Mutations in a minibinder against an AsnC family transcriptional regulator

The target was an AsnC family transcriptional regulator from Rhodobacterales.

Target sequence: MSTCVFIQIRCKPGTTYQVAEAIALREIHSELYSTSGDFDLLMKLYIPADADVGKFINDHLLDIEGIERSLTTMTFKVF

Starting binder sequence: GTDAGLGIDDGRLYVQIFVEFDDKGKKRYVIITLLVEEASEKAAEKEIRKMRLTPEQRRIVRKAAKKAVEALKEYLRELQ

Modelled complex:
């Protein structure tokens, strides 16, 4: 059983391609998109329902150079 | 499809609504963000009006937002 999670990522100026490539190489996401506005990238991923989501994100994202901030959204309904 | 979820930013609780589109064979998302304490169809409409959408996209996003707000209200009610 898994939980769908979205992560929106804001990148430091000029780093969006590098950040996207680093994420792609980790093969942890289901989908990755470029966005406009307050954030630069949108990740969609499925995490085991009994997993610690904060630890998962820390283990896979914290060492990527170029990430300025991120926002995690835990889904409660799919239509 | 549409996904509704909860996030915390700067100590405040938000509902986020991810609306999926097929745009010329590529998947795209429109994201509507509302403070949970202010979430309503009216609040969603206010956010949707700020977006650059085609009339067809706008109709789809409105419908999705209505369903998501209803789902949020039900979710919150069940926590009581």
């Amino acid at each position: 059983m898994s939980t769908c999670v979205f992560i929106q990522i804001r990148c430091k100026p000029g780093t969006t391609y590098q950040v996207a490539e680093a994420i792609a190489l980790r093969e942890i996401h289901s989908e990755l998109y470029s966005t406009s506005g307050d954030f630069d990238l949108l990740m969609k991923l499925y995490i085991p329902a009994d997993a610690d989501v904060g630890k998962f994100i820390n283990d896979h994202l914290l060492d990527i150079e170029g990430i300025e901030r991120s926002l995690t959204t835990m889904t409660f309904k799919v239509f | 499809g549409t996904d509704a979820g909860l996030g915390i930013d700067d100590g405040r609780l938000y509902v986020q609504i991810f609306v999926e589109f097929d745009d010329k064979g590529k998947k795209r998302y429109v994201i509507i963000t509302l403070l949970v304490e202010e979430a309503s169809e009216k609040a969603a409409e206010k956010e949707i009006r700020k977006m650059r959408l085609t009339p067809e996209q706008r109709r789809i996003v409105r419908k999705a937002a209505k369903k998501a707000v209803e789902a949020l209200k039900e979710y919150l009610r069940e926590l009581q």

Every structure and binding effect described here was computed, and none was measured.

1. I31R replaced an isoleucine on the binder's third strand that rested against target Q8 and L42. The mutation was predicted to weaken binding greatly, and the starting design remained the running best. The arginine stayed against Q8 and hydrogen-bonded to it but lost L42. A polar bond was probably poor compensation for giving up that hydrophobic contact.

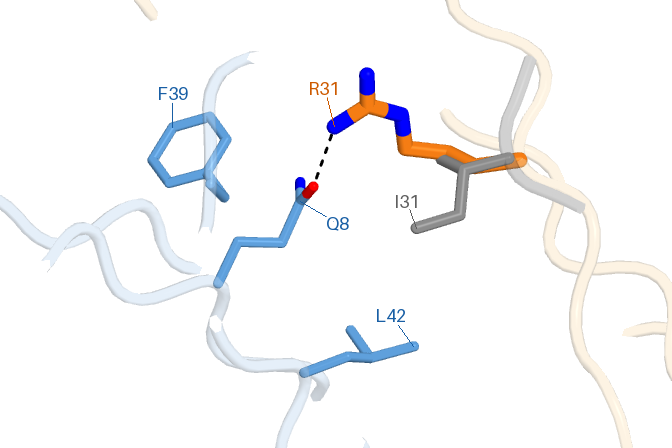
I31R beside target Q8, F39 and L42, with the old side chain in gray, the new one in orange and target residues in blue. The close-ups each come from a single predicted structure, whose polar contacts are dashed; the text goes by what most predictions agree on, which may be fewer bonds.

2. A4P+I31P changed the same isoleucine together with A4, on the binder's first strand, which touched target F76 and made backbone hydrogen bonds with F76 and K77. In the predictions, this variant performed far worse than the running best. It could not be placed reliably on the target. Proline lacks an amide hydrogen and fits poorly within a sheet, so either mutation could have disrupted strand pairing.

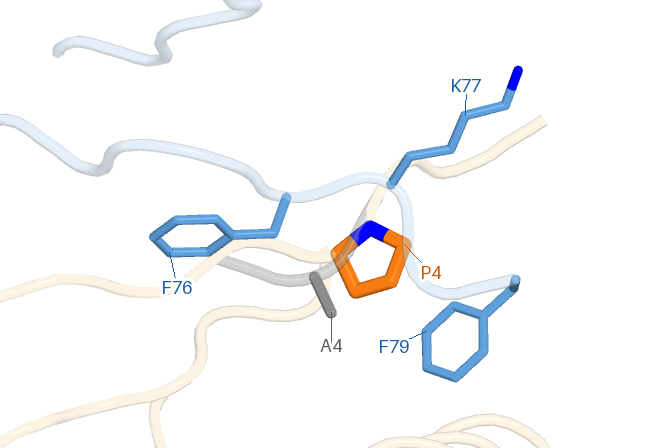
A4P with target F76, K77 and F79.

3. A4V, at that same alanine paired with target F76 and K77, yielded a binder predicted to grip more firmly, and it became the running best. Valine kept the backbone bonds and packed against K77 as well as F76, although binder V15 lost touch with target F76 and binder A71 with target F79. A beta-branched side chain probably suited the strand while covering more of the target.

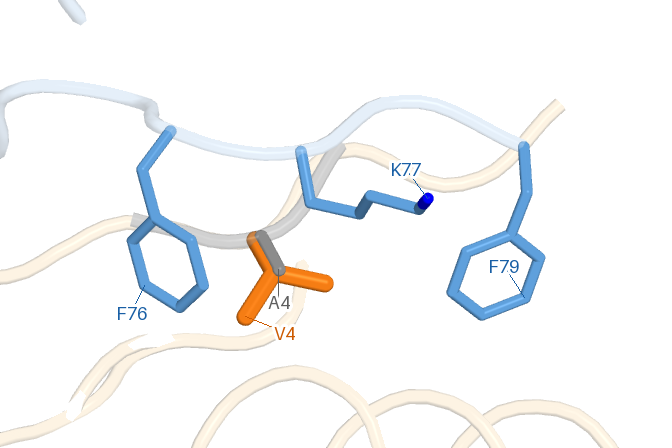
A4V with target F76, K77 and F79.

4. L6S altered a first-strand leucine that lay against target F76 and bonded through its backbone to target M74. The mutation left predicted binding about as it was and was not kept. Serine held the backbone bond but lost F76, while binder Y14 gained packing with target L71 and hydrogen bonds to T73 and the T72 backbone. Those gains may have offset the loss.

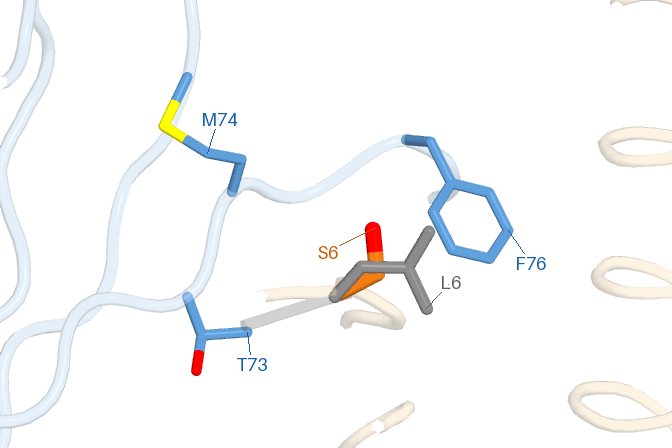
L6S near target T73, M74 and F76.

5. K27I+K67Y removed two binder lysines. K27, on the third strand, formed a salt bridge with target E31, touched Y33 and sat near the like charge of K44, while K67, on the second helix, leaned on target F79. The variant was predicted to perform on par with the running best, which stood. The new side chains kept Y33 and F79, binder V4 also reached F79, and binder E20 paired with target K44, so one salt bridge may have substituted for another.

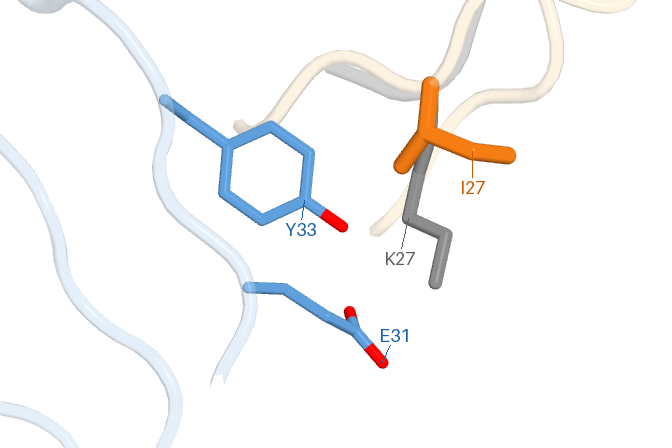
K27I beside target E31 and Y33.

6. Y75F took the hydroxyl off a second-helix tyrosine that lay against target F76. The resulting binder was expected to grip about as firmly as the running best and was not adopted. Phenylalanine made the same contact, suggesting that the hydroxyl contributed little.

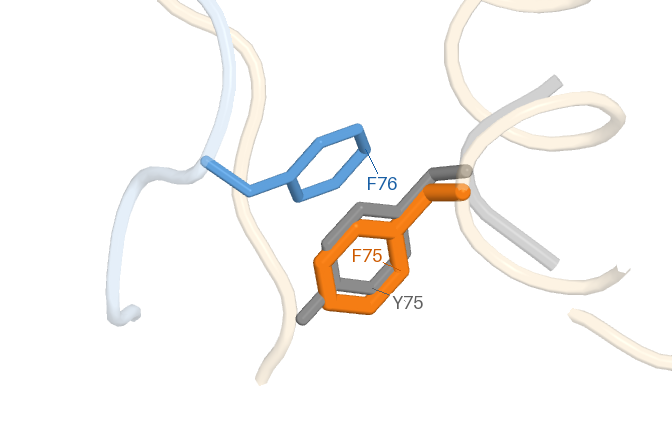
Y75F next to target F76.

7. K27V+A68Y changed the binder lysine beside target E31 and Y33, along with a second-helix alanine that touched target F79. Together the mutations weakened predicted binding sharply and were dropped. No dependable model of the complex emerged. A tyrosine may have been too bulky so close to F79, but this variant did not separate the two mutations.

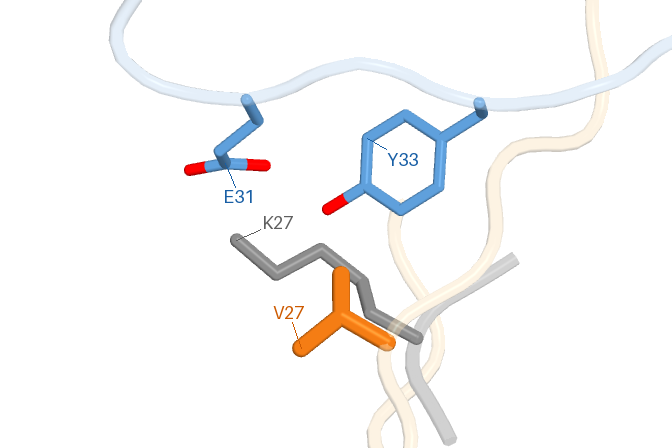
K27V beside target E31 and Y33.

8. G7A added a methyl group to a first-strand glycine that only grazed target T72 and T73. Against the target, the variant was computed to perform better than the running best, and G7A was carried forward with A4V. The alanine settled against target L71 and T73. It probably filled a small gap, and may also have steadied a strand that glycine left flexible.

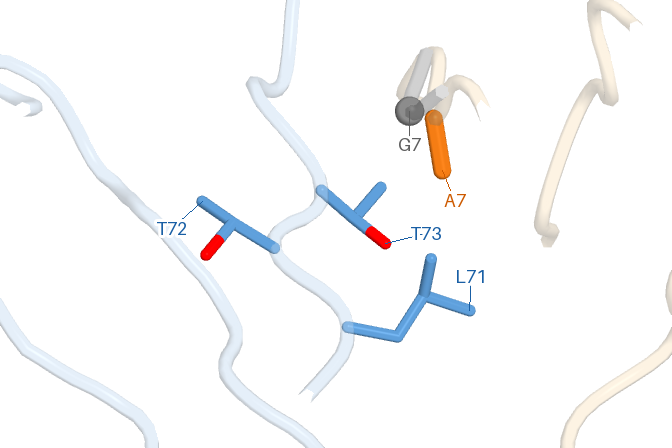
G7A with target L71, T72 and T73.

9. K27P replaced the binder lysine that lay against target E31 and Y33, salt-bridged to E31 and close to K44. It yielded a binder predicted to hold on about as firmly, so the running best was unchanged. Proline retained only the Y33 contact. Losing the attraction to E31 may have been balanced by relief of the repulsion from K44.

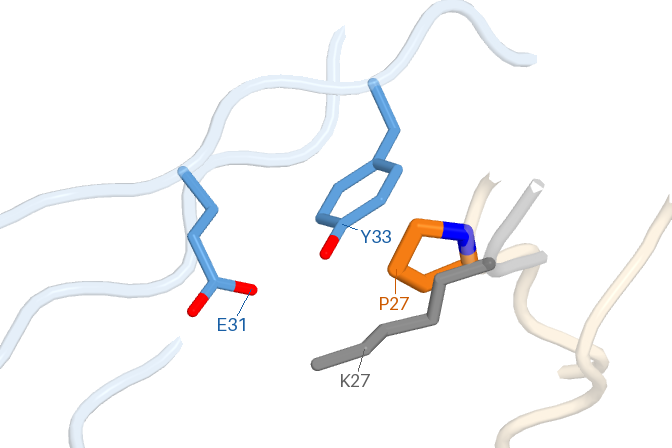
K27P beside target E31 and Y33.

10. D9W+K67I changed a first-strand aspartate, which formed a salt bridge with target R69 and touched L71, and the helix lysine on target F79. The pair made little difference to modelled binding and was not kept. Tryptophan spread over target F39, R69 and L71, and isoleucine stayed on F79, joined there by binder A64. Binder D10 took over the bridge to R69, which may explain why D9 could be spared.

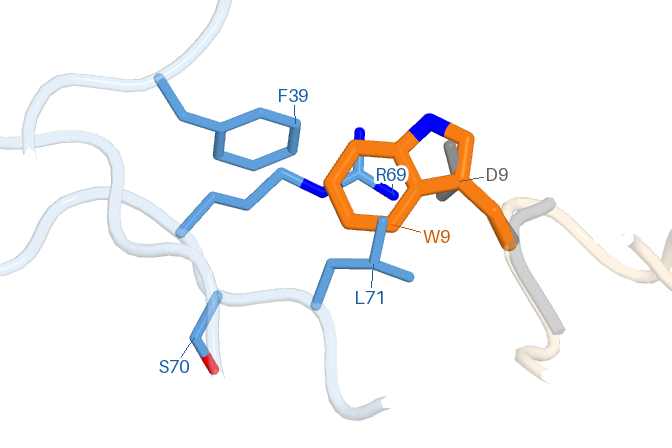
D9W among target F39, R69, S70 and L71.

11. A7S+Y29M altered the binder alanine on target L71 and T73, and a third-strand tyrosine that covered target F6, Y33 and L42 and hydrogen-bonded to K44. Predicted performance was level with the running best, which was retained. Serine kept the alanine's contacts, whereas methionine held only F6 and Y33. Binder K27 no longer packed against target E31 or Y33, but binder E20 gained a hydrogen bond to Y33, perhaps making up part of the loss.

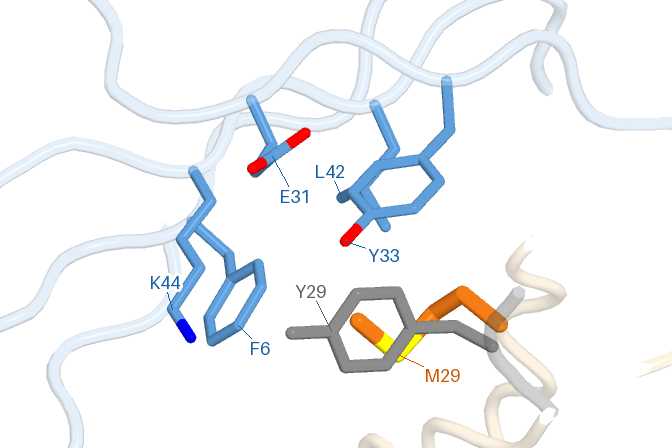
Y29M with target F6, E31, Y33, L42 and K44.

12. Y29I changed only that tyrosine, which met target F6, Y33, L42 and K44. It gave a binder with much the same computed grip, and was not carried forward. Isoleucine kept Y33 and L42, while binder K27 lost its packing on target E31 and binder E20 came close to that like charge. Partial hydrophobic cover seemed to be enough here, even without the bond to K44.

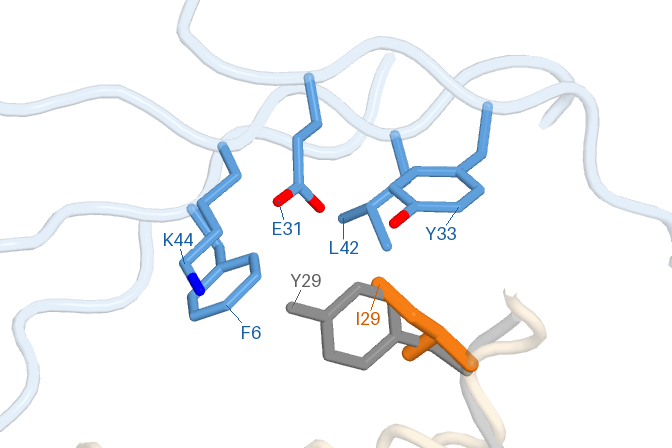
Y29I with target F6, E31, Y33, L42 and K44.

13. A68L enlarged the second-helix alanine, which in the running best just brushed target F79. The mutation was predicted to weaken binding severely and was rejected. Leucine did pack against F79, and binder V4 reached target V78. However, binder T2 lost both its backbone bond and its packing with F79, and V4 lost its backbone bond to target K77. The extra bulk apparently pried the end of the target's strand away from the binder's.

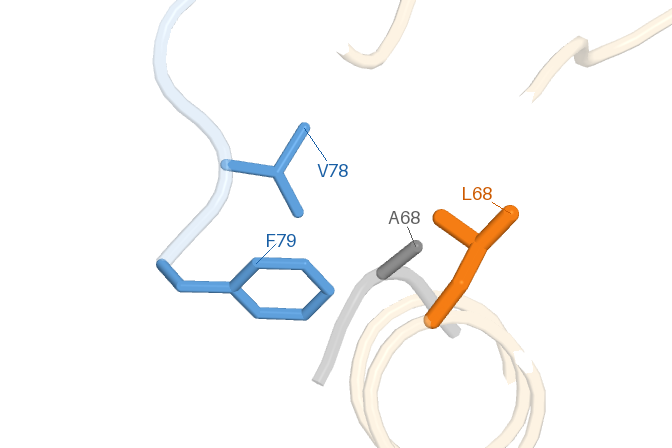
A68L near target V78 and F79.

14. K27S+Y29V shortened two third-strand side chains, the lysine on target E31 and Y33 and the tyrosine on target F6, Y33, L42 and K44. In the calculations the variant performed about as well as the running best and did not replace it. Serine scarcely reached Y33, and valine kept Y33 and L42. Binder E20 hydrogen-bonded to Y33 but approached the like charge of E31. This part of the interface appeared forgiving of side-chain size.

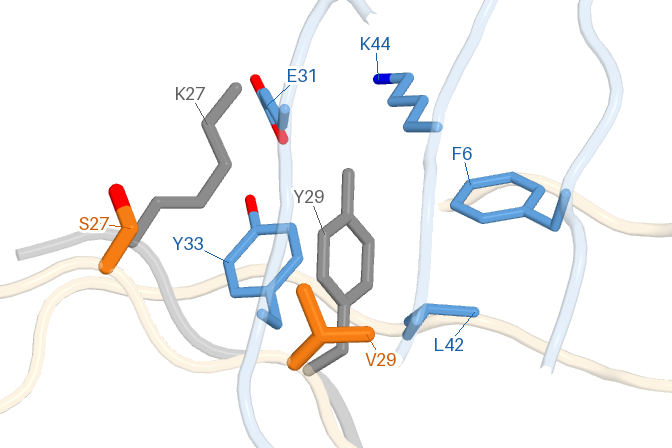
Y29V and K27S with target F6, E31, Y33, L42 and K44.

15. D3H+F21I replaced a first-strand aspartate, which touched target F6 and V78 and formed a salt bridge with K44, and a second-strand phenylalanine with no consistent target contact. The resulting binder was predicted to grip more firmly, and both mutations joined the running best. Histidine gave up the salt bridge but nestled against target C4, F6, T75 and V78. Binder I21 made no consistent contact either, and binder K27 lost its packing on target E31 and Y33. Broader packing at position 3 is a plausible explanation, but neither mutation was tested alone, and I21 could have acted through the binder's fold.

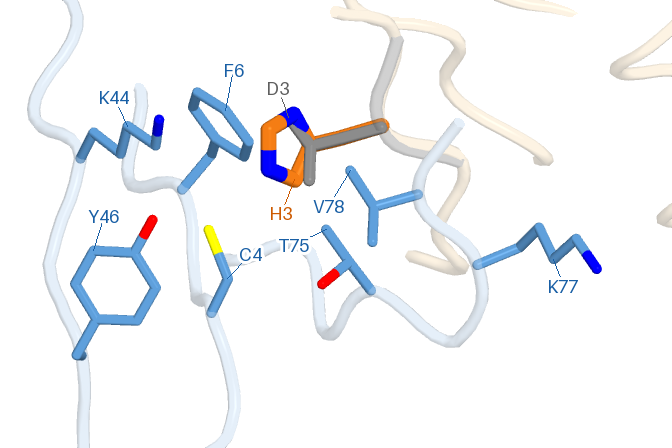
D3H among target C4, F6, K44, T75 and V78.

16. G5F+F18M changed a first-strand glycine that skimmed target T73, M74, T75 and F76, and a second-strand phenylalanine seated on target F6, L42 and T73. These mutations greatly weakened computed binding and were discarded. The binder's placement was too uncertain for contacts to be read. A ring at position 5 may have crowded the paired strands, methionine may have filled the space at 18 poorly, or both.

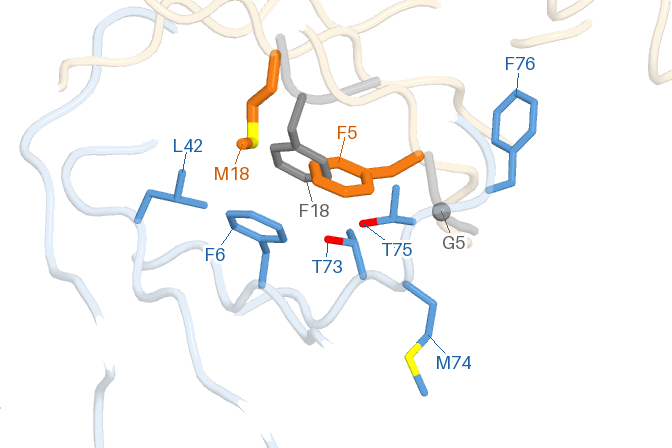
G5F and F18M with target F6, L42 and T73 through F76.

17. F18P changed only the binder phenylalanine on target F6, L42 and T73. The variant was predicted to perform far worse than the running best and was set aside. Proline reached F6 alone. Both the lost packing and distortion of the second strand probably mattered, so the cost could not be assigned simply to the missing aromatic ring.

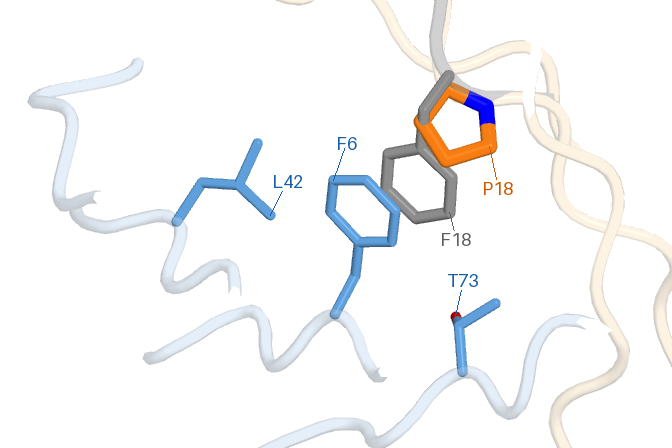
F18P with target F6, L42 and T73.

18. H3Y+L6T altered the first strand at the histidine on target C4, F6, T75 and V78 and at the leucine on target M74 and F76. This yielded a binder expected to grip about as firmly, and neither mutation was kept. Tyrosine preserved the histidine's contacts and added packing and a hydrogen bond with target K44. Threonine preserved the leucine's, while binder Q16 stopped packing against target T73. The contacts did not clearly explain why the added bond brought no gain.

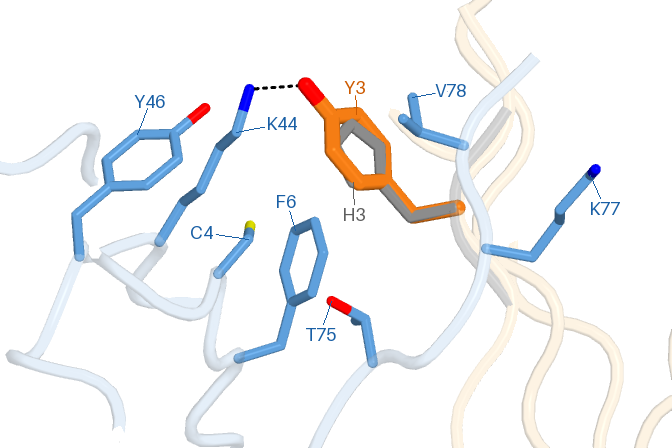
H3Y among target C4, F6, K44, T75 and V78.

19. A64S+Y75R changed two second-helix residues, an alanine in glancing contact with target F79 and the tyrosine on target F76. The mutations left predicted binding essentially unchanged, and the running best stood. Serine remained at the fringe of F79, and arginine lay against F76. Its long side chain presumably offered a surface that served as well as the ring.

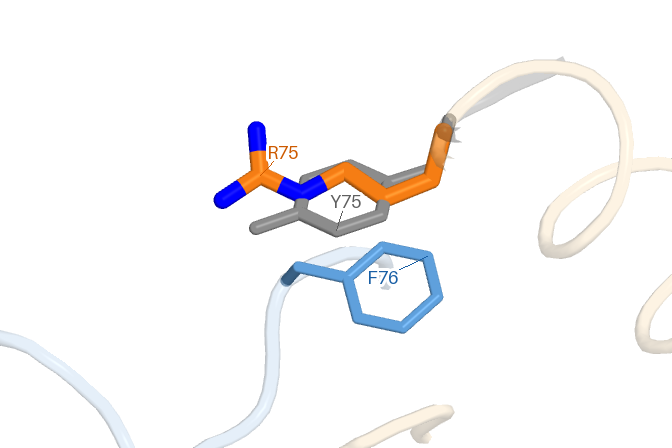
Y75R next to target F76.

The best design overall was variant 15, which carried D3H+A4V+G7A+F21I. It was predicted to bind far better than the starting design, and its interface was modelled with confidence.

Final binder sequence: GTHVGLAIDDGRLYVQIFVEIDDKGKKRYVIITLLVEEASEKAAEKEIRKMRLTPEQRRIVRKAAKKAVEALKEYLRELQ

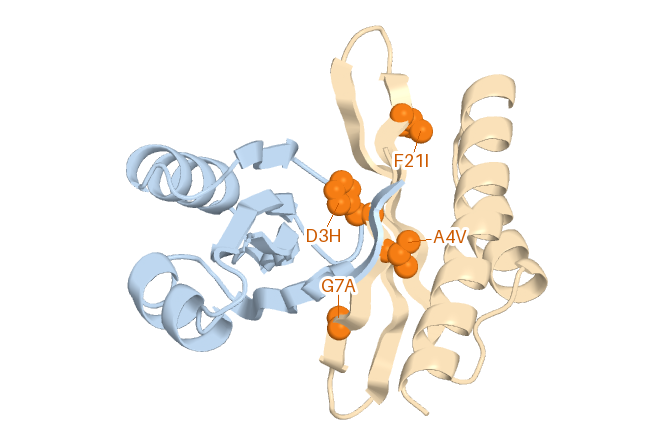
The whole final complex, with the target in pale blue, the binder in pale orange and the side chains that differ from the start as orange spheres.

Above all, the predictions favor a binder strand paired with the target's last strand, through backbone bonds from binder T2, V4 and L6 to target F79, K77, F76 and M74. Along that binder strand they prefer valine to alanine at position 4, and a small side chain to glycine at 7. A ring at 3, histidine or tyrosine, fits against target C4, F6, T75 and V78, although the gain there was seen only together with F21I. Beside the paired strands, the models favor keeping the hydrophobic binder residues F18, over target F6, L42 and T73, and I31, on target L42.

Binder positions 6, 9, 27, 29, 64, 67 and 75 appear more permissive, and trading salt bridges or side-chain hydrogen bonds there brought no predicted gain. Every replacement at 29 was hydrophobic, however, and those at 67 and 75 still covered target F79 and F76. The predictions argue against arginine at binder position 31, proline at 18, and bulk at 68, where a closer side-chain contact came at the expense of backbone pairing. They also disfavor A4P+I31P and G5F+F18M, though the share of each mutation in those pairs remains unknown.